Q: The target is the bacterial large ribosomal subunit protein uL22: MEFTAKQNNIRVSPQKLRLLVDLVRGKNVQKAIDEMHFSTKKLSKTVEKLLKSAVNNASQSRGVNLDNLYVKRAFVGKGPTMKRFMTRARGGASNILKRSSHITVILDEKQ

The starting nanobody, numbered sequentially like the target, is: QVQLQESGGGLVQAGGSLRLSCAASGSNIRVDLWGWYRQAPGKLRELVAAIDDDGGAGYADSVKGRFTISRDNAKNTVYLQMNSLKAEDTAVYYCNAIAEVRGEDHDYWGQGTQVTVSS

In silico complex, binder last:
């Protein structure tokens, strides 16, 4: 049984997210979360929160052994480019275009 | 135009060590994220190690504890110290750089360097 979590409109370029997705693909999900927990970068925290969301979705199902969950698939899509008038965020407030991404993680139980 | 050149690959006996280097040249760029990938024959390319601009590093499970990624920002160079090499580490190793150019992130790839571990 697969368990999915998605997040849209992440304020990170697809290239950066794809590298982190490559790091976690295929790993035991709890191990992947623990390894993201040691990083101080906000980018790693975004991926960590998404992995935790997918584990929480899995925890709602009867008979799932959370210790056996692994990252079966993970992929990054290009999101919309945002302008300053569309955002409330003030960090990095320049007139430069802001790229965004969509990220999907799919967990499965290893047998 | 930005070019990446790997060096340091070769043939080594199991248990041995190699140090890979990858230097970025061509333009004044700031590399945000470096990665080392590898691809063995018949397998998909996999990320081995990554390092951010603050020195935070991540590793694949198969190499954690044996490989160390580091960077020298003054030389625009990333390194991979590979210790306790195993036959399973045999692959072509590619460096990857993600850098901002004219307000956009771009990724750049090297040509690859062969690492062969004999038993």
């Amino acid at each position: 049984m697969e368990f999915t979590a998605k997040q849209n409109n992440i304020r990170v370029s697809p290239q950066k997210l794809r590298l982190l997705v490559d790091l976690v693909r295929g790993k035991n999900v709890q191990k992947a979360i623990d390894e993201m927990h040691f990083s101080t970068k906000k980018l790693s925290k975004t991926v960590e929160k998404l992995l935790k969301s997918a584990v929480n979705n899995a925890s709602q199902s009867r008979g799932v052994n959370l210790d056996n969950l692994y990252v079966k698939r993970a992929f990054v899509g290009k999101g919309p480019t945002m302008k300053r008038f569309m955002t409330r965020a003030r960090g990095g407030a320049s007139n430069i275009l802001k790229r965004s991404s969509h990220i999907t993680v799919i967990l499965d139980e290893k047998q | 135009q930005v070019q990446l050149q790997e060096s340091g690959g070769g043939l080594v006996q199991a248990g041995g060590s190699l140090r890979l280097s990858c230097a970025a040249s061509g333009s004044n760029i700031r590399v945000d994220l470096w990665g080392w990938y590898r691809q063995a024959p018949g397998k998909l390319r996999e990320l081995v190690a990554a390092i951010d601009d603050d020195g935070g590093a991540g590793y694949a499970d198969s190499v954690k504890g044996r490989f160390t990624i580091s960077r020298d920002n003054a030389k625009n160079t990333v390194y991979l110290q590979m210790n306790s090499l195993k036959a399973e580490d045999t692959a072509v190793y590619y460096c990857n750089a993600i850098a901002e150019v004219r307000g956009e992130d771009h990724d750049y790839w090297g040509q690859g360097t062969q690492v062969t571990v004999s038993s």

A: All structures and effects on binding here are computed, judged from how a model rates the interface rather than measured.

Q: What happens with the binder mutations Asp32→Gly/Gly58→Ala?

A: Asp32 in CDR1 forms a salt bridge with target Lys16, while Gly58 in CDR2 grazes target Leu23. Predicted binding is greatly reduced, and the nanobody has no reliable placement. Losing the charge pair could be responsible, as could the added methyl at 58, but this design cannot separate them.

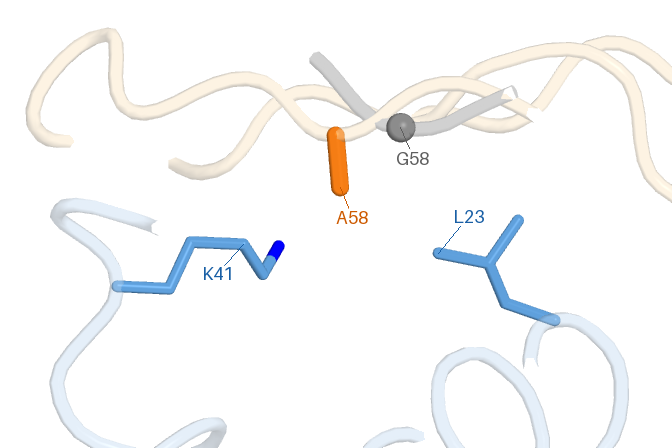
Gly58→Ala near target Leu23 and Lys41, with old side chains in gray, new ones in orange and target residues in blue. These views use one predicted model apiece and draw its polar contacts as dashes; the text counts only contacts that most of the models share.

Q: How does Asn28→Ile fare in CDR1?

A: Asn28 makes no lasting contact with the target. Predicted affinity is far lower than for the running best, still the starting design, and the binding position becomes uncertain. The contacts do not explain this.

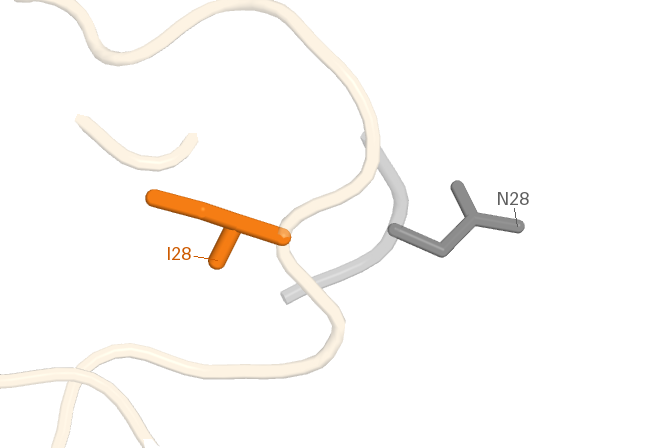
Asn28→Ile laid onto the earlier pose, with no target residue near enough to draw.

Q: What about Glu104→Asp in CDR3?

A: Glu104 lies against target Arg99 and forms a salt bridge with it. Predicted binding is essentially unchanged, so Glu104 stays. Aspartate keeps the bridge and also touches target Leu97, suggesting that this site accepts an acid of either length.

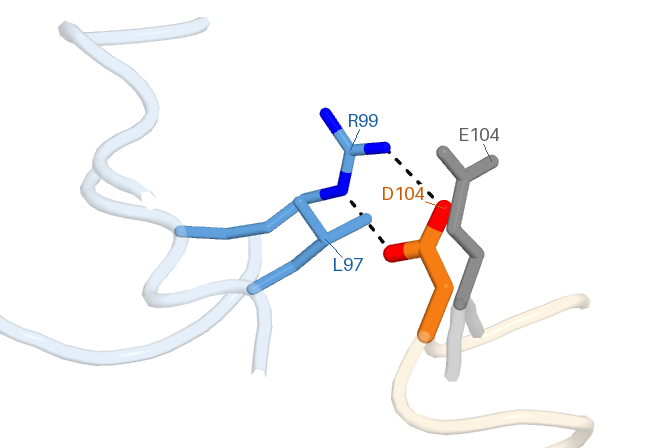
Glu104→Asp with target Leu97 and Arg99.

Q: And Asp32→Thr?

A: This replaces the acid that rests against target Lys16 and pairs with its charge. Predicted affinity is much lower, with no dependable arrangement of the complex. Threonine can hydrogen bond but is neutral, so the missing salt bridge is a likely cause.

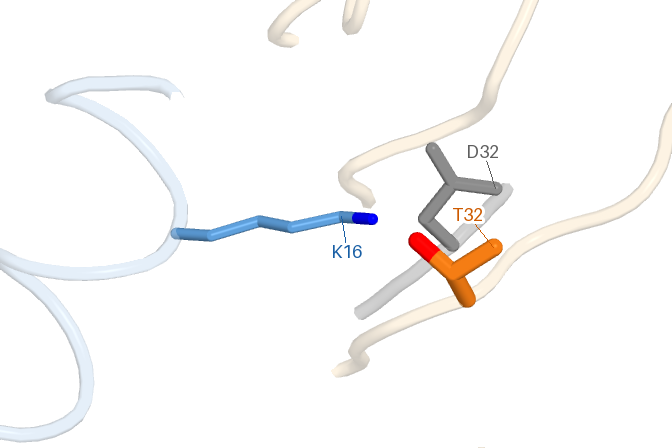
Asp32→Thr beside target Lys16.

Q: What does Asp105→Glu do in CDR3?

A: Asp105 nestles against target Ser13 and Lys16, hydrogen bonding to the serine and forming a salt bridge with the lysine. Its backbone also bonds to target Gln15. Predicted binding is sharply reduced, and the model cannot settle on a placement. The charge is preserved, so the extra methylene probably pushes the carboxylate out of a closely fitted network.

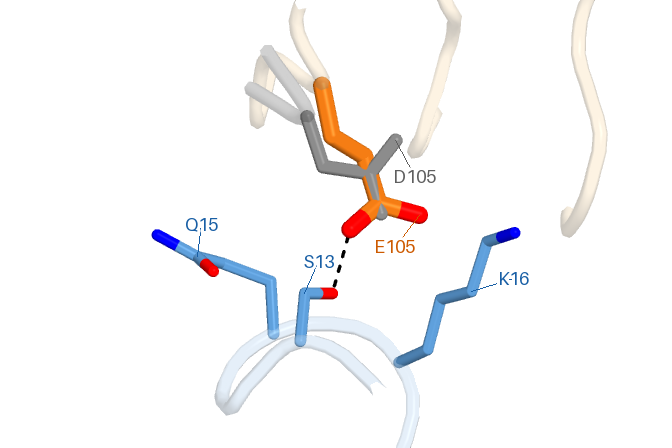
Asp105→Glu with target Ser13, Gln15 and Lys16.

Q: How about Asp107→Tyr, further along that loop?

A: Asp107 rests against target Gln15. With tyrosine, predicted affinity is far lower and the docking is uncertain. The ring may be too bulky here, or this lysine- and arginine-rich part of the target may favor a negative charge even without a direct salt bridge.

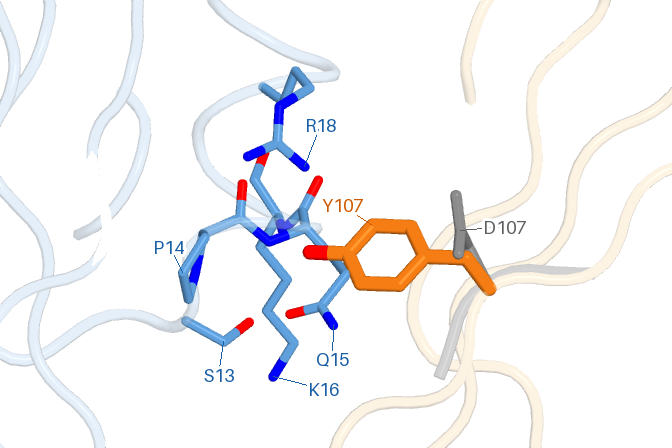
Asp107→Tyr laid onto the earlier pose, near target Ser13, Pro14, Gln15, Lys16 and Arg18.

Q: What comes of Gly103→Ser/Asp107→Thr?

A: In CDR3, Gly103 only brushes target Ile96, and Asp107 meets target Gln15. Predicted binding is again greatly reduced, without a trustworthy pose. Both replacements of Asp107 remove its charge, which could be the common cause, but serine might also restrict a turn that needs glycine.

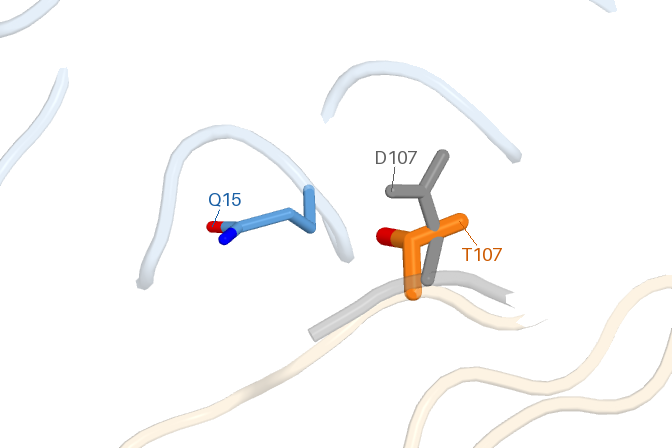
Asp107→Thr beside target Gln15.

Q: What is the effect of Ile98→Glu?

A: Ile98 in CDR3 sits against Gln15, Lys16 and Leu19 on a target helix. Predicted affinity is much lower, and no clear binding arrangement emerges. Despite the nearby lysine, this spot probably needs a nonpolar side chain, since burying a carboxylate against leucine means stripping away its water.

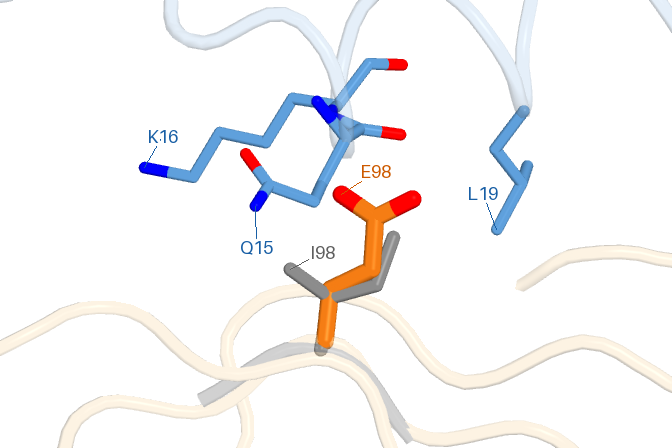
Ile98→Glu laid onto the earlier pose, with target Gln15, Lys16 and Leu19.

Q: And Gly35→Glu, at the end of CDR1?

A: Gly35 makes only glancing contact with target Leu19. Predicted binding is severely reduced, leaving the nanobody's position unresolved. Glycine likely leaves room for the target helix, whereas glutamate would bring both bulk and charge to its hydrophobic face.

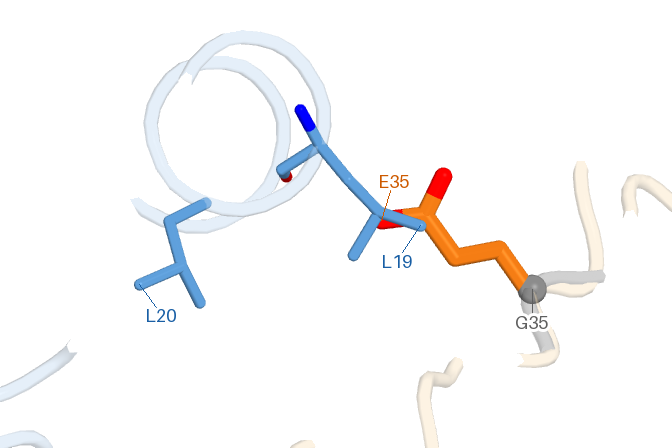
Gly35→Glu laid onto the earlier pose, near target Leu19 and Leu20.

Q: How does Asp52→Ser turn out in CDR2?

A: Asp52 is just within reach of target Lys41. Predicted binding is improved, and this design becomes the running best. Ser52 hydrogen bonds to the backbone of target Phe38 and lies against Phe38 and Ser39, while binder Leu33 and Ala50 also gain contact with Phe38. A small, neutral hydroxyl probably lets the loop settle closer than a carboxylate does.

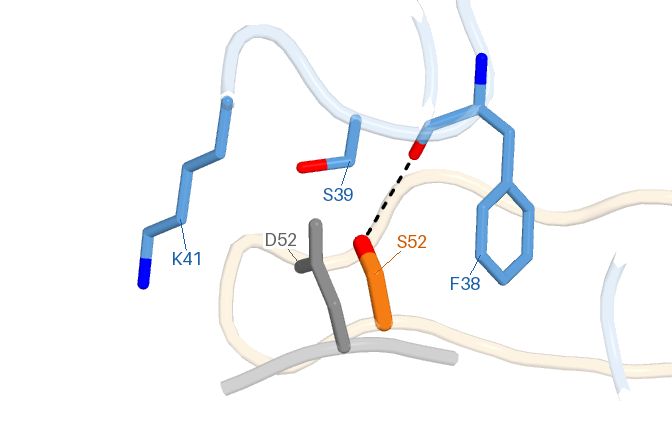
Asp52→Ser with target Phe38, Ser39 and Lys41.

Q: With Ser52 in place, what does Gly58→Asn do?

A: Gly58 now skims target Leu23 and Phe38. Predicted affinity is far lower than for the running best. Asn58 presses against Leu23, and binder Ser52 loses its bond to the Phe38 backbone. A side chain here may wedge CDR2 away from the target, which would also fit the earlier design containing Ala58.

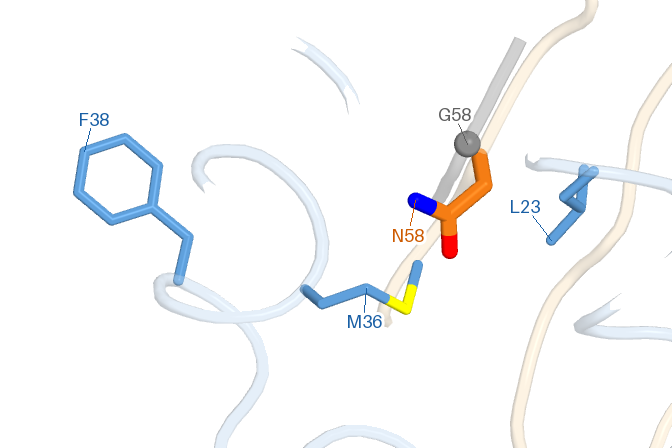
Gly58→Asn with target Leu23, Met36 and Phe38.

Q: What about Leu33→Met in CDR1?

A: Leu33 touches target Lys16 and Phe38. Predicted binding is about the same, and leucine is retained. Methionine keeps those neighbors and reaches target Leu19 and Leu43 too. Either hydrophobic side chain seems to serve, and the wider reach brings no clear benefit.

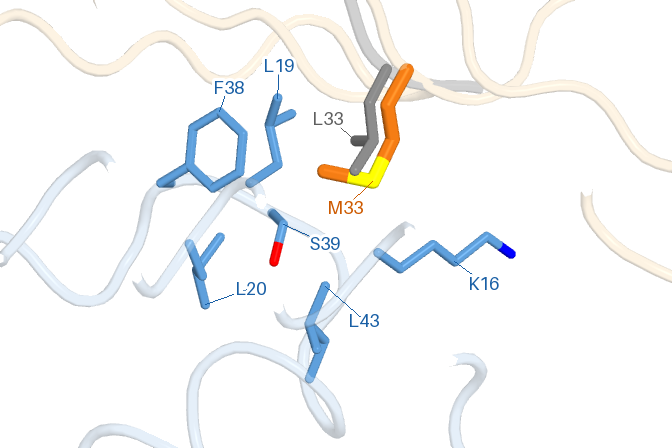
Leu33→Met among target Lys16, Leu19, Leu20, Phe38, Ser39 and Leu43.

Q: And its neighbor, Trp34→Leu?

A: Trp34 has only marginal contact with target Leu19. Predicted binding is reduced, and Leu34 has no steady target contact. So small a change at the interface explains little. This position usually faces a nanobody's core, so tryptophan may support CDR1 from within.

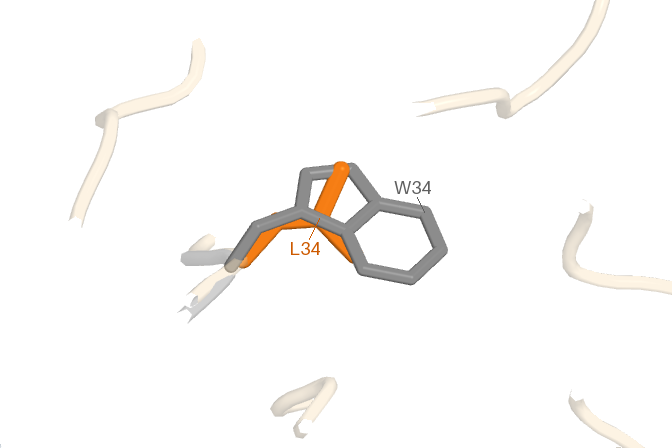
Trp34→Leu, with no target residue close enough to show.

Q: What happens with Asp32→Glu?

A: Asp32 still makes its salt bridge with target Lys16. Predicted affinity holds roughly level, so Asp32 stays. Glutamate preserves the bridge, and binder Glu104 picks up contact with target Leu97. Set beside the glycine and threonine designs, this suggests that charge matters more than length at 32.

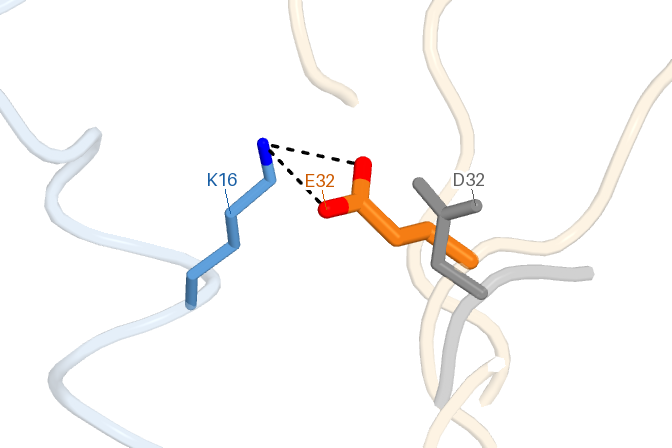
Asp32→Glu beside target Lys16.

Q: How does Gly56→Arg fare in CDR2?

A: Gly56 lightly touches target Phe38. Predicted binding is largely unchanged, and the mutation is not kept. Arg56 hydrogen bonds to the Phe38 backbone and lies along Phe38 and Ser39, but binder Leu33 loses contact with Phe38. There appears to be room for a side chain, though the gains and losses may cancel.

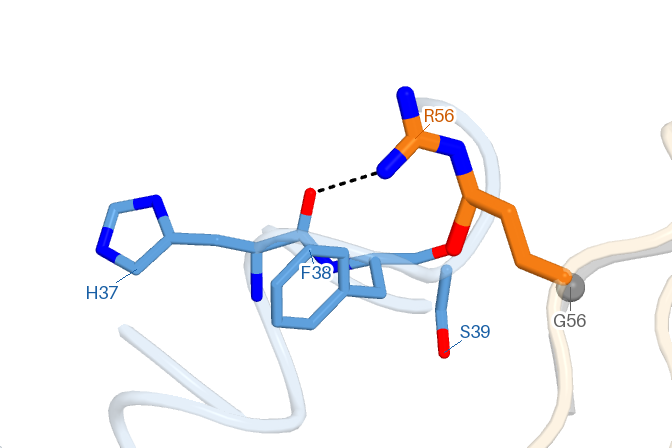
Gly56→Arg with target His37, Phe38 and Ser39.

Q: What about Ser52→Thr/Asp54→Tyr?

A: Ser52 bonds to the target's Phe38 backbone and touches Phe38 and Ser39, while Asp54, also in CDR2, skirts target Phe38, Ser39 and Thr40. Predicted affinity is much lower. Thr52 holds no steady contact, and Tyr54 merely grazes Thr40. Binder Leu33 also loses target Phe38, and framework Asp61 loses its salt bridge to target Lys31. Added bulk may displace the loop, but neither mutation can be singled out.

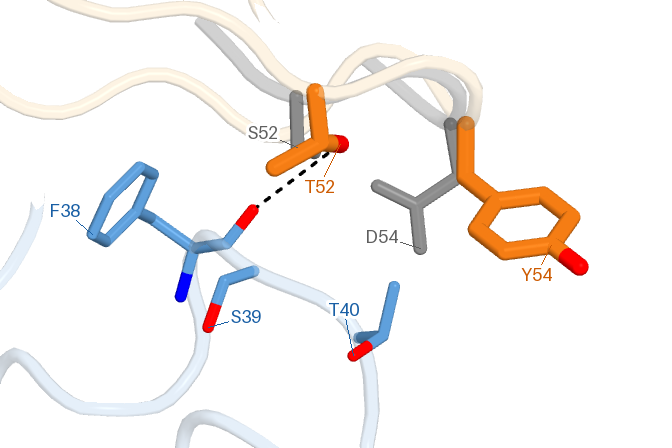
Ser52→Thr/Asp54→Tyr with target Phe38, Ser39 and Thr40.

Q: What do Gly56→Asn/Tyr59→Phe do together?

A: In CDR2, Gly56 brushes target Phe38, and Tyr59 bonds through its backbone to target Lys27. Predicted affinity is higher, so both mutations join Ser52 in the running best. Asn56 hydrogen bonds to the backbone of target His37 and rests on Phe38. Phe59 keeps the Lys27 bond, which needs no ring hydroxyl.

The gain comes even though binder Leu33 parts from Phe38 and binder Asp61 loses its bridge to target Lys31. The new backbone bond is a plausible reason, but Arg56 made a similar one without benefit, and neither mutation appears alone.

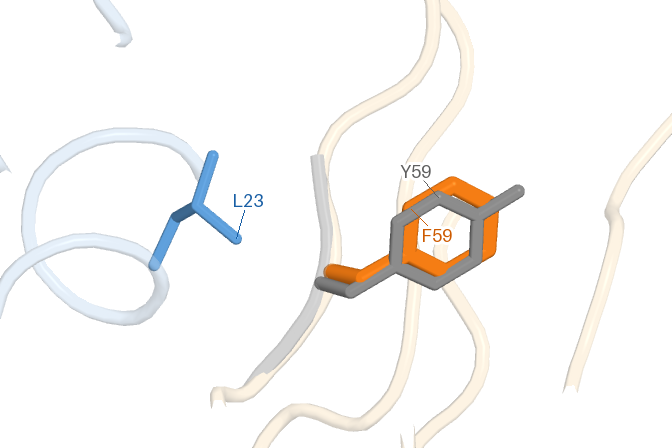
Tyr59→Phe near target Leu23.

Q: And Asp54→Glu on that background?

A: Asp54 now hydrogen bonds to target Thr40. Predicted binding is improved, and the mutation is carried forward. Glu54 lies against Thr40 and bonds to both its side chain and its backbone, probably thanks to its longer reach. Binder Asp61 also no longer sits close to the like charge of target Glu35, which may help.

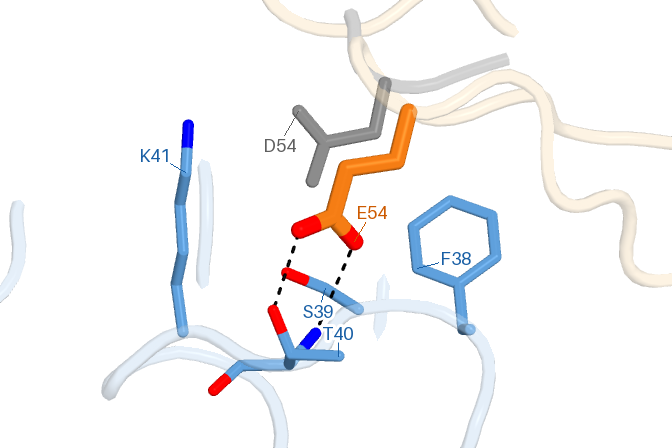
Asp54→Glu with target Phe38, Ser39, Thr40 and Lys41.

Q: Which design is best overall?

A: The one carrying Asp52→Ser/Asp54→Glu/Gly56→Asn/Tyr59→Phe, all in CDR2. Its predicted affinity is far higher than the starting design's, and its interface is modelled with confidence.

Its sequence is: QVQLQESGGGLVQAGGSLRLSCAASGSNIRVDLWGWYRQAPGKLRELVAAISDEGNAGFADSVKGRFTISRDNAKNTVYLQMNSLKAEDTAVYYCNAIAEVRGEDHDYWGQGTQVTVSS

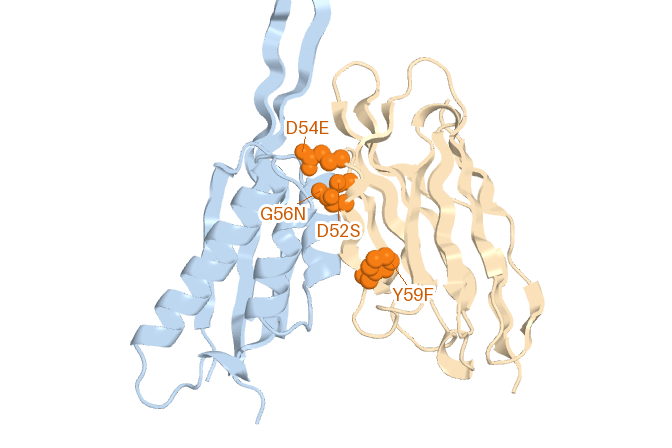
The final complex, with the target pale blue, the binder pale orange and the side chains that differ from the start as orange spheres.

Q: What does this target want from a binder?

A: The predictions favor acids around target Lys16, with aspartate or glutamate at binder position 32 and aspartate at 105, where glutamate fits poorly. They also favor keeping Asp107 beside target Gln15. Target Leu19 calls for nonpolar cover, supplied by binder Ile98, Ala50 and Leu33, with methionine tolerated at 33.

Along the target stretch from His37 to Thr40, the predictions favor polar side chains that reach its backbone: binder Ser52, Glu54 and Asn56, the last supported only in combination with Phe59. The modelled interface also pairs binder Asp53 with target Lys41, binder Tyr37 and Leu47 with target Asp22, binder Phe59 and Asp61 with target Lys27, and binder Lys64 with target Glu35. Of those binder positions, only 59 is varied.

The predictions argue against removing the charge at binder position 32 or 107, putting an acid at 35 or 98, adding a side chain at 58, and enlarging 52 and 54 together. They also favor leaving Asn28 and Trp34 in place, although neither has much contact with the target.